The binder in this study, a nanobody, covers a mostly helical patch near the C-terminus of the ribonuclease P protein component from Actinomycetota. The patch mixes threonines and charged side chains with a phenylalanine and a tryptophan, so it offers both polar partners and nonpolar surface.

Target sequence: MIGRLGTRGDFDALRRHGQRARSGPLQLQFLASVSTPRSTRVGYAIGRSVGNAVIRNRTRRRLRSIMTDLSSSESLLPCGDYLIRVQPAASQATFTELKDWTQTMLSDLKARS

Starting nanobody: QVQLVESGGGLVQPGGSLRLSCVASGFTFTKYTDNWFRQAPGKEREFVAGVGAYGGSTYYADSVKGRFTVSRDDAKNTVYLQMNSLKPEDTGVYYCKRLDVRSGAALWGQGTQVTVSS

Modelled complex:
């Protein structure tokens, strides 16, 4: 089950200590879970430059669906805090492209371990 | 020079089938996303089907799900779109797009016309 990033402290910890990856118009910050029980939380930073509210909400829903699909396996989506930052070009992307960029970023993070 | 060339379009009666091919020539990156789009006169280009870079996952627009099948043959550097049970609303120019997932660079084909008419 994927939760939401909730506190300013969570965002600050990601900024200061998180691993970073980029692919296409997506950027990812990740901080592995050290808490018991282990958990996964995701935040989506989708600014107004991406589009109007309809476009931003659609983009958020598609990214949420991608993260939910990947969360079926800890080998695909390790437990921890994720922040996905979105650049404008993402609004024109297909679901296939968004998923591939997300998986590329996750693959890059795993290669560092 | 890297190119995408679509073929296999034509005129077909409703209920008929066509198989589109998109041949990529030149060397591309090792991870790429392939998508089919179509554009009817007076309408915006719309997504039809896609093949992902990881595990060959496929995705379809609701309007074609169950009728169209996308596939990719990496050895031949070719993407296919099998279109069955064609309807007049499937008429349009079909384009393939290949995107390098690392750089984000995209390449488009020139398109192939599909006309479904009695």
């Amino acid at each position: 089950m994927i939760g939401r990033l909730g506190t300013r402290g969570d965002f600050d910890a990601l900024r200061r200590h998180g691993q970073r990856a980029r692919s296409g118009p997506l950027q990812l910050q990740f901080l592995a879970s050290v808490s018991t029980p282990r958990s996964t939380r995701v935040g989506y930073a989708i600014g107004r430059s991406v589009g109007n509210a309809v476009i931003r909400n659609r983009t958020r829903r598609r990214l949420r669906s991608i993260m939910t699909d990947l969360s079926s396996s800890e080998s695909l989506l390790p437990c921890g805090d994720y922040l996905i930052r979105v650049q404008p070009a993402a609004s024109q992307a297909t679901f296939t492209e968004l998923k591939d960029w997300t998986q590329t970023m996750l693959s890059d993070l795993k290669a560092r371990s | 020079q890297v190119q995408l060339v679509e073929s296999g379009g034509g005129l077909v009666q409703p209920g008929g089938s066509l198989r589109l091919s998109c041949v990529a020539s030149g060397f591309t990156f090792t991870k790429y996303t392939d998508n089919w789009f179509r554009q009817a006169p007076g309408k915006e280009r719309e997504f039809v089907a896609g093949v992902g870079a990881y595990g060959g996952s496929t995705y379809y627009a609701d309007s074609v799900k169950g009728r169209f099948t996308v596939s990719r043959d990496d050895a031949k550097n070719t993407v296919y779109l099998q279109m069955n049970s064609l309807k007049p609303e499937d008429t349009g120019v079909y384009y393939c797009k290949r995107l390098d997932v690392r750089s984000g660079a995209a390449l488009w084909g020139q398109g192939t016309q599909v006309t479904v008419s009695s």

Residues are numbered sequentially along each chain, not by an antibody convention. All structures and effects here are computed rather than measured, and come from comparing predicted interfaces. Each variant is built on, and compared with, the reference, meaning the best design so far.

The first variant changes the binder's CDR1, with Y to E at position 32 and T to Y at position 33. The pair is predicted to destabilize the complex severely. In the reference, Y32 only grazes target D100, while T33 hydrogen-bonds to that aspartate and rests on target T96 and E97. The variant has no reliable placement. An acid near D100 could be repelled and a ring at position 33 could be crowded, but the two effects cannot be separated.

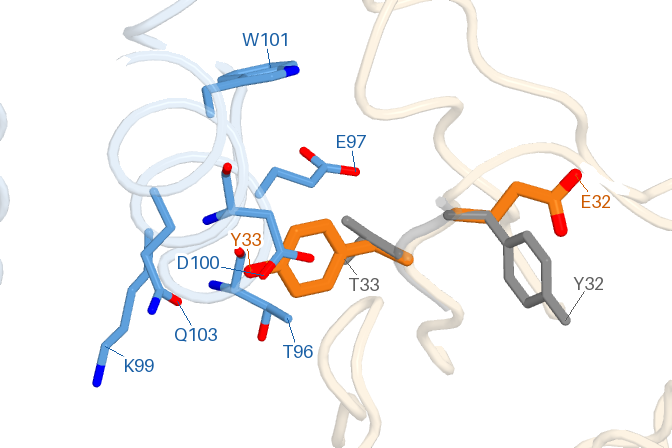
Y to E at 32 and T to Y at 33, overlaid on the reference pose near target T96, E97 and D100, with old side chains gray, new ones orange and target residues blue. Here and below, any dashes link polar atoms that lie close in one sampled model; the text goes by what most predictions agree on, which may be fewer bonds.

In CDR2, Y to H at position 54 is predicted to be strongly deleterious. The tyrosine lies against target D100, Q103 and T104 and hydrogen-bonds to T104. With histidine, the model finds no convincing way to dock the binder. The smaller, more polar ring probably cannot both cover this stretch of helix and reach the threonine.

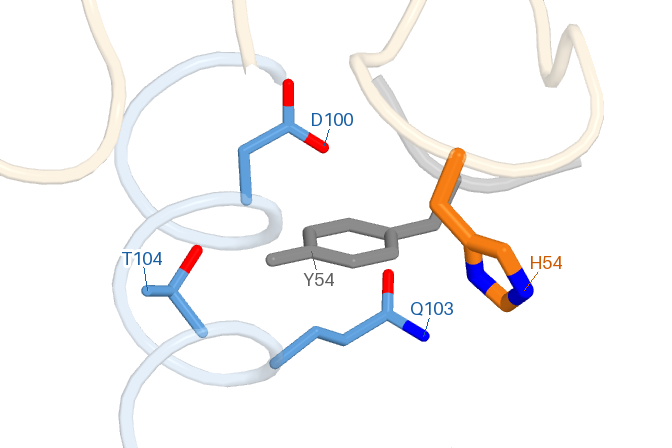
Y to H at 54, overlaid on the reference pose beside target D100, Q103 and T104.

A to Q at position 106, in CDR3, is predicted to stabilize the complex. Neither residue keeps a contact with the target. Elsewhere, binder N35 gains a hydrogen bond to target T96, and binder Y59 comes to rest on target K99. The effect is presumably indirect, perhaps a small shift in how the binder sits. This variant becomes the reference.

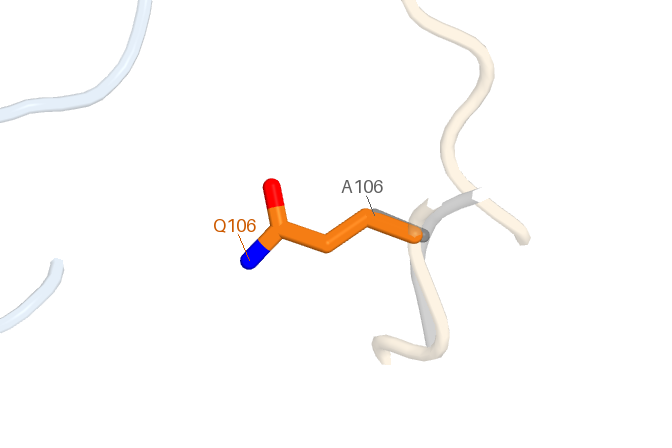
A to Q at 106, with no target residue close enough to draw.

With T to S at position 33, predicted binding is stronger. The threonine presses on target T96, E97 and D100 and hydrogen-bonds to D100, whereas serine keeps only the hydrogen bond. The hydroxyl thus appears to be the useful part, and the extra methyl group may crowd a closely fitting polar site. S33 is carried forward.

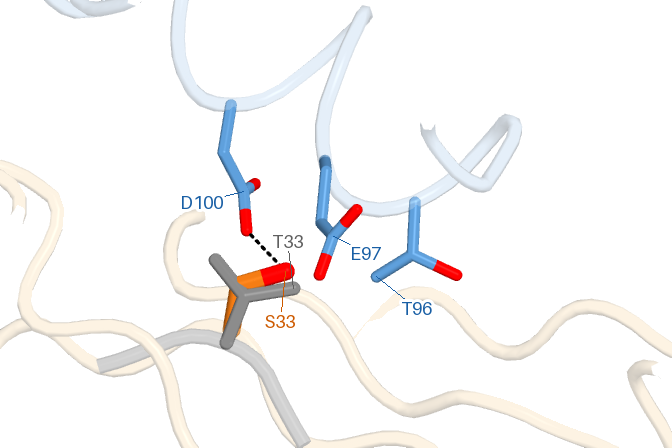
T to S at 33, facing target T96, E97 and D100.

The same swap earlier in CDR1, T to S at position 30, leaves predicted binding much weaker. Neither side chain has a lasting contact with the target, so the contacts do not explain the loss. An effect on loop shape is one possibility.

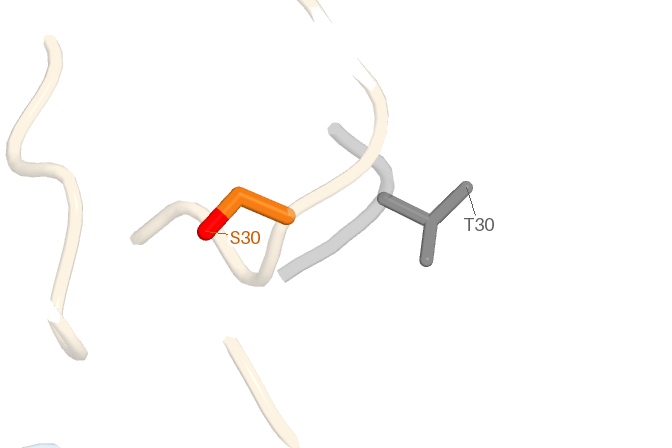
T to S at 30, with the earlier binder overlaid on the new pose and no target residue close enough to draw.

Two CDR2 swaps come together, A to I at position 53 and Y to F at position 54, and they are predicted to destabilize the complex greatly. A53 sits against target D100 and hydrogen-bonds to it through its backbone, and the variant's placement is too uncertain to show what survives. A branched isoleucine could push that backbone away, while phenylalanine lacks the hydroxyl available to target T104. Either may contribute.

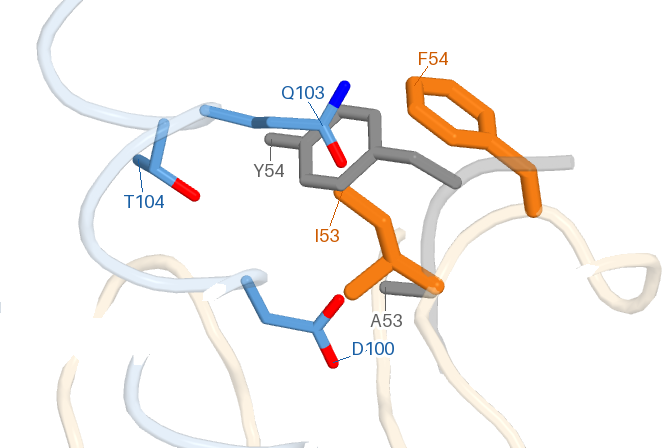
A to I at 53 and Y to F at 54, overlaid on the reference pose near target D100, Q103 and T104.

G to L at position 52, also in CDR2, is predicted to be highly deleterious. The glycine just brushes target T96 and D100, and the leucine variant has no dependable docked structure. A glycine with little contact can still matter, since the absence of a side chain may be what lets the loop approach the helix.

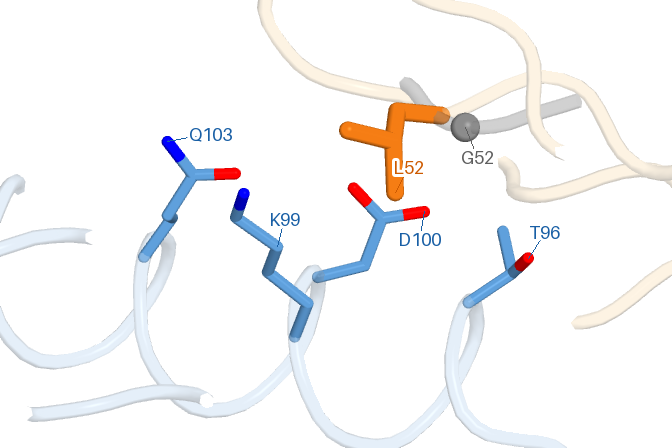
G to L at 52, near target T96, K99, D100 and Q103.

Predicted binding is far weaker after R to K at position 102, in CDR3. The arginine forms a salt bridge with target D108, and with lysine the binder is no longer placed with confidence. Charge alone is evidently not enough in this setting. The longer reach and flat, hydrogen-bonding guanidinium group of arginine may suit the carboxylate better.

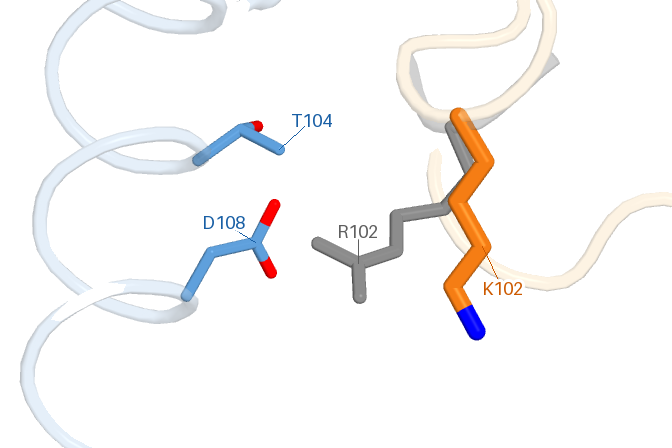
R to K at 102, overlaid on the reference pose near target T104 and D108.

Combining S to Y at position 33 with R to S at position 102 is also predicted to be very deleterious. The swaps replace the binder's partners for target D100 and D108, respectively, and no trustworthy pose remains. The result fits a need for a small residue at 33 and for arginine at 102, though it isolates neither.

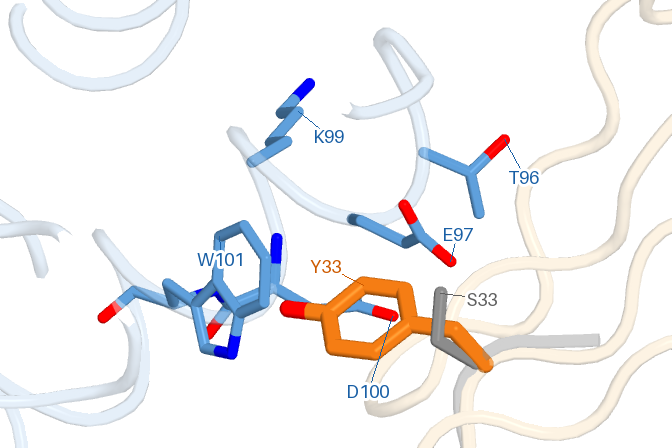
S to Y at 33, overlaid on the reference pose near target T96, E97, D100 and W101.

G to A at position 52, paired with Y to F at position 54, is predicted to destabilize the complex, though less drastically. Alanine skims target T96 and D100 as glycine does. Phenylalanine still covers target D100, Q103 and T104, but loses the hydrogen bond to T104. New hydrogen bonds, from its backbone to D100 and from binder Y59 to target K99, do not make up the difference. The ring seems sufficient to hold the pose, and the cost could lie in the missing hydroxyl, the added methyl or both.

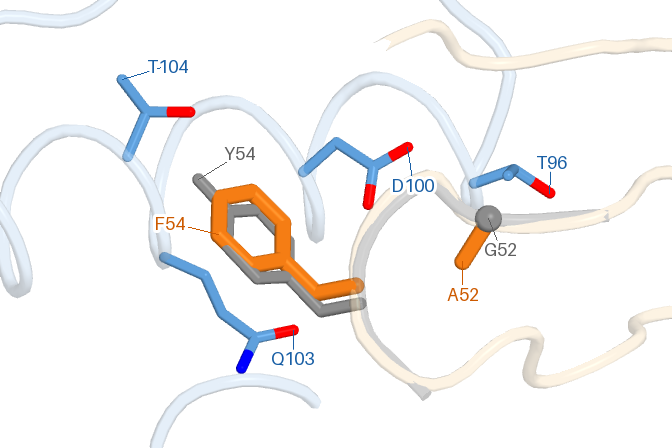
G to A at 52 and Y to F at 54, beside target T96, D100, Q103 and T104.

Y to S at position 54 makes predicted binding much weaker. Serine retains a hydroxyl but gives up the ring that lies across target D100, Q103 and T104, and the docking becomes uncertain. Taken with the histidine and phenylalanine variants, this suggests that the site needs a broad ring, ideally with a hydroxyl at its far end.

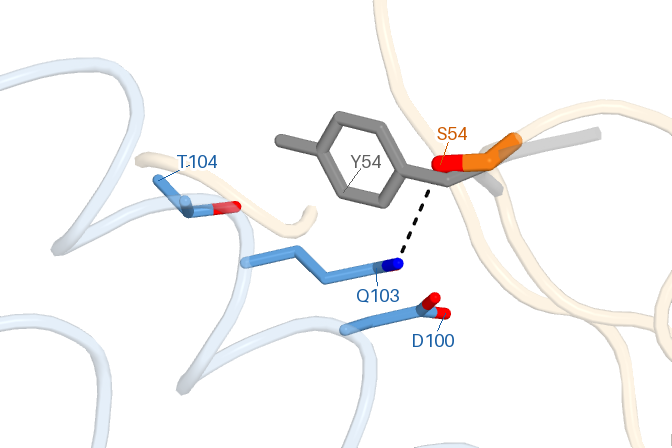
Y to S at 54, beside target D100, Q103 and T104.

In CDR3, L to I at position 99 is predicted to destabilize the complex sharply. The leucine nestles against target E97 and W101, while its isomer yields no credible pose. Isoleucine branches closer to the backbone, so the likely problem is shape, either against the tryptophan or within the loop.

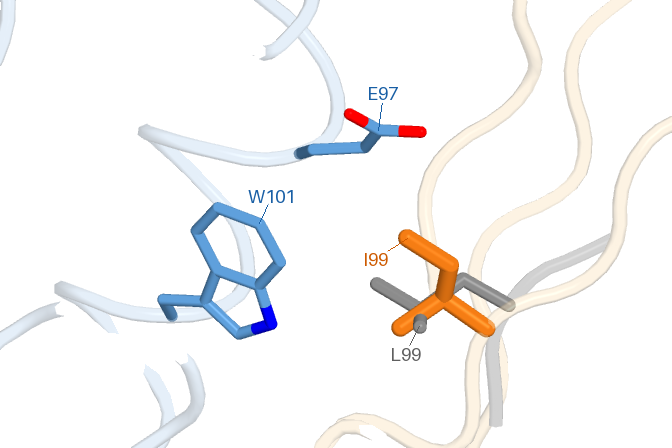
L to I at 99, next to target E97 and W101.

The next variant carries G to P at position 50 and Y to N at position 59, both in CDR2, and is predicted to be severely deleterious. In the reference, G50 lightly touches target T96, and Y59 spreads over target F95, T96 and K99. The variant cannot be positioned reliably. Proline may distort the backbone, and asparagine offers far less surface than tyrosine, but their shares of the loss are unknown.

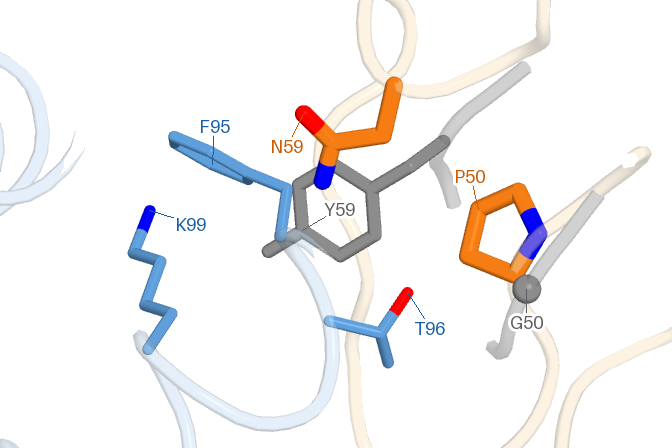
G to P at 50 and Y to N at 59, overlaid on the reference pose near target F95, T96 and K99.

For V to R at position 101, in CDR3, predicted binding is far weaker. Valine leans on target D100, and although arginine might be expected to pair with that acid, no well-defined complex emerges. A long, charged side chain may fit poorly in a space better suited to nonpolar packing.

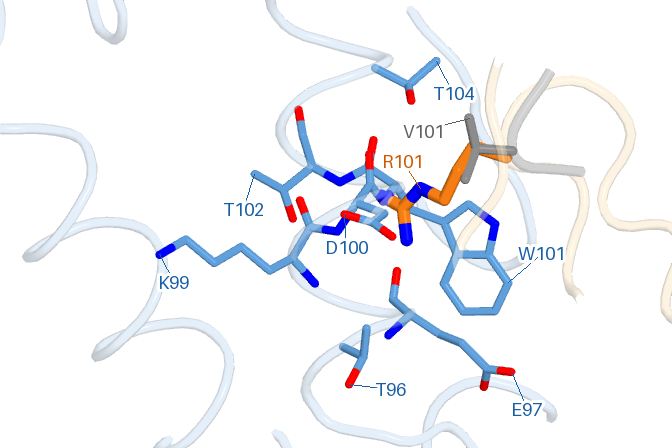
V to R at 101, overlaid on the reference pose among target residues including E97, D100, W101 and T104.

N to T at position 35, in CDR1, is predicted to be strongly deleterious. The asparagine both touches and hydrogen-bonds to target T94 and T96, and the threonine variant has no secure placement. An amide can donate and accept hydrogen bonds through separate atoms, a bridging role that a shorter side chain with one hydroxyl probably cannot fill.

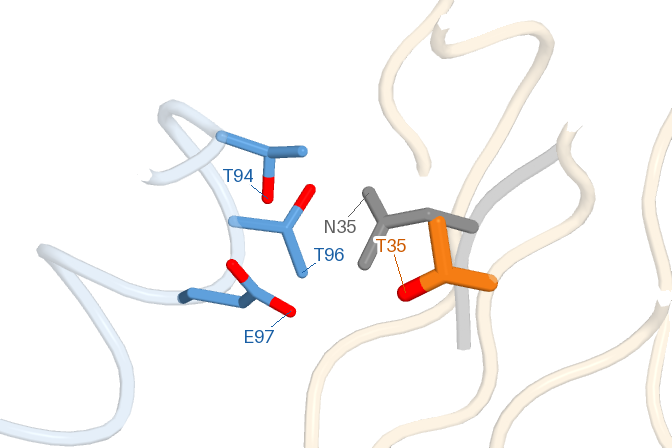
N to T at 35, near target T94, T96 and E97.

Y to N at position 32 in CDR1, together with A to R at position 105 in CDR3, is predicted to be beneficial. The tyrosine's glancing contact with target D100 disappears, and position 105 has no persistent target contact before or after. Added positive charge might complement the acidic residues of the patch from a distance, but the contacts neither explain the gain nor assign it to one swap. Both enter the reference.

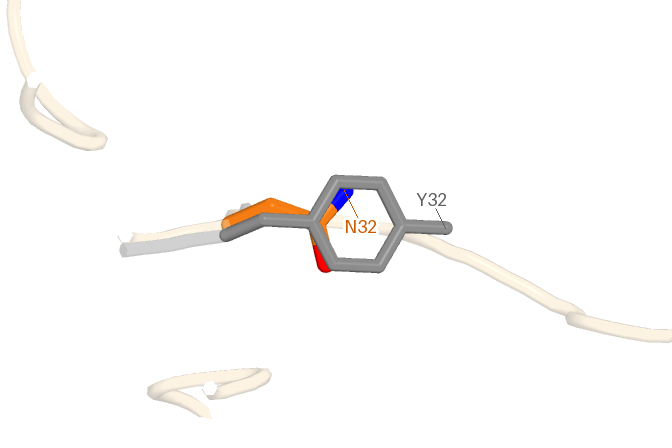
Y to N at 32, with no target residue close enough to draw.

K to R at position 31 in CDR1 and V to L at position 101 in CDR3 are jointly predicted to stabilize the complex. Position 31 stays clear of the target. Leucine keeps valine's contact with target D100 and extends to target W101, while binder A53 stops packing against D100. Added nonpolar contact with the tryptophan is a plausible cause, although the leucine is not tested alone. Both swaps are kept.

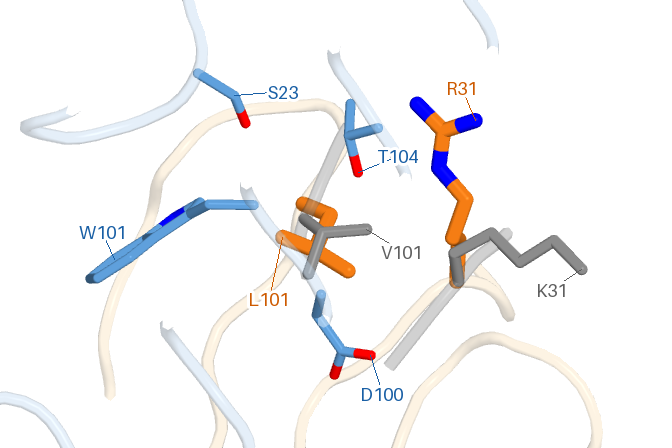
K to R at 31 and V to L at 101, with target S23, D100, W101 and T104.

This last reference is the best design overall. It differs from the start by R31, N32, S33, L101, R105 and Q106, its interface is modelled with confidence, and its predicted binding is much stronger.

Final nanobody: QVQLVESGGGLVQPGGSLRLSCVASGFTFTRNSDNWFRQAPGKEREFVAGVGAYGGSTYYADSVKGRFTVSRDDAKNTVYLQMNSLKPEDTGVYYCKRLDLRSGRQLWGQGTQVTVSS

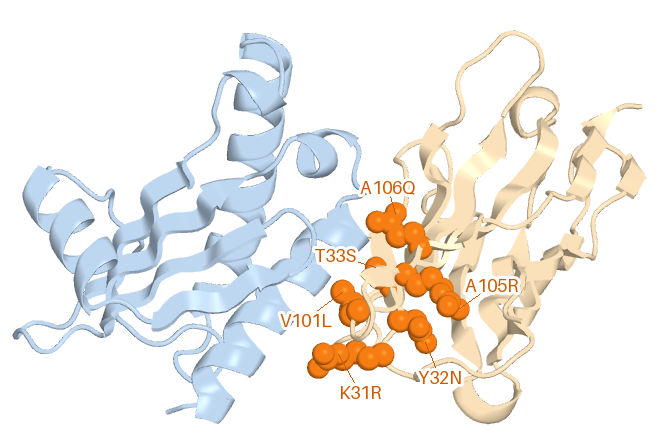
The whole final complex, with the target pale blue, the binder pale orange and the side chains that differ from the start as orange spheres.

The predictions favor a binder that fits closely along the target from T94 to T104. Target D100 is central, taking hydrogen bonds from a small hydroxyl side chain at binder position 33 and from the backbone of binder A53. Target T94 and T96 pair with an asparagine at binder position 35, and the framework residues F37 and F47 enclose T94. Tyrosine is preferred at binder position 54, covering target Q103 and T104, and binder Y59 lies over target F95 and K99. Binder K97 forms a salt bridge with target E97, and leucines at binder positions 99 and 101 meet target W101. Arginine is worth keeping at binder position 102, although its salt bridge to target D108 is not among the final contacts.

The same predictions argue against bulk at binder positions 33 and 52, a smaller side chain at 54 and arginine at 101. They also advise care with seemingly conservative swaps at binder positions 30, 35, 99 and 102, where a related side chain is predicted to be a poor substitute.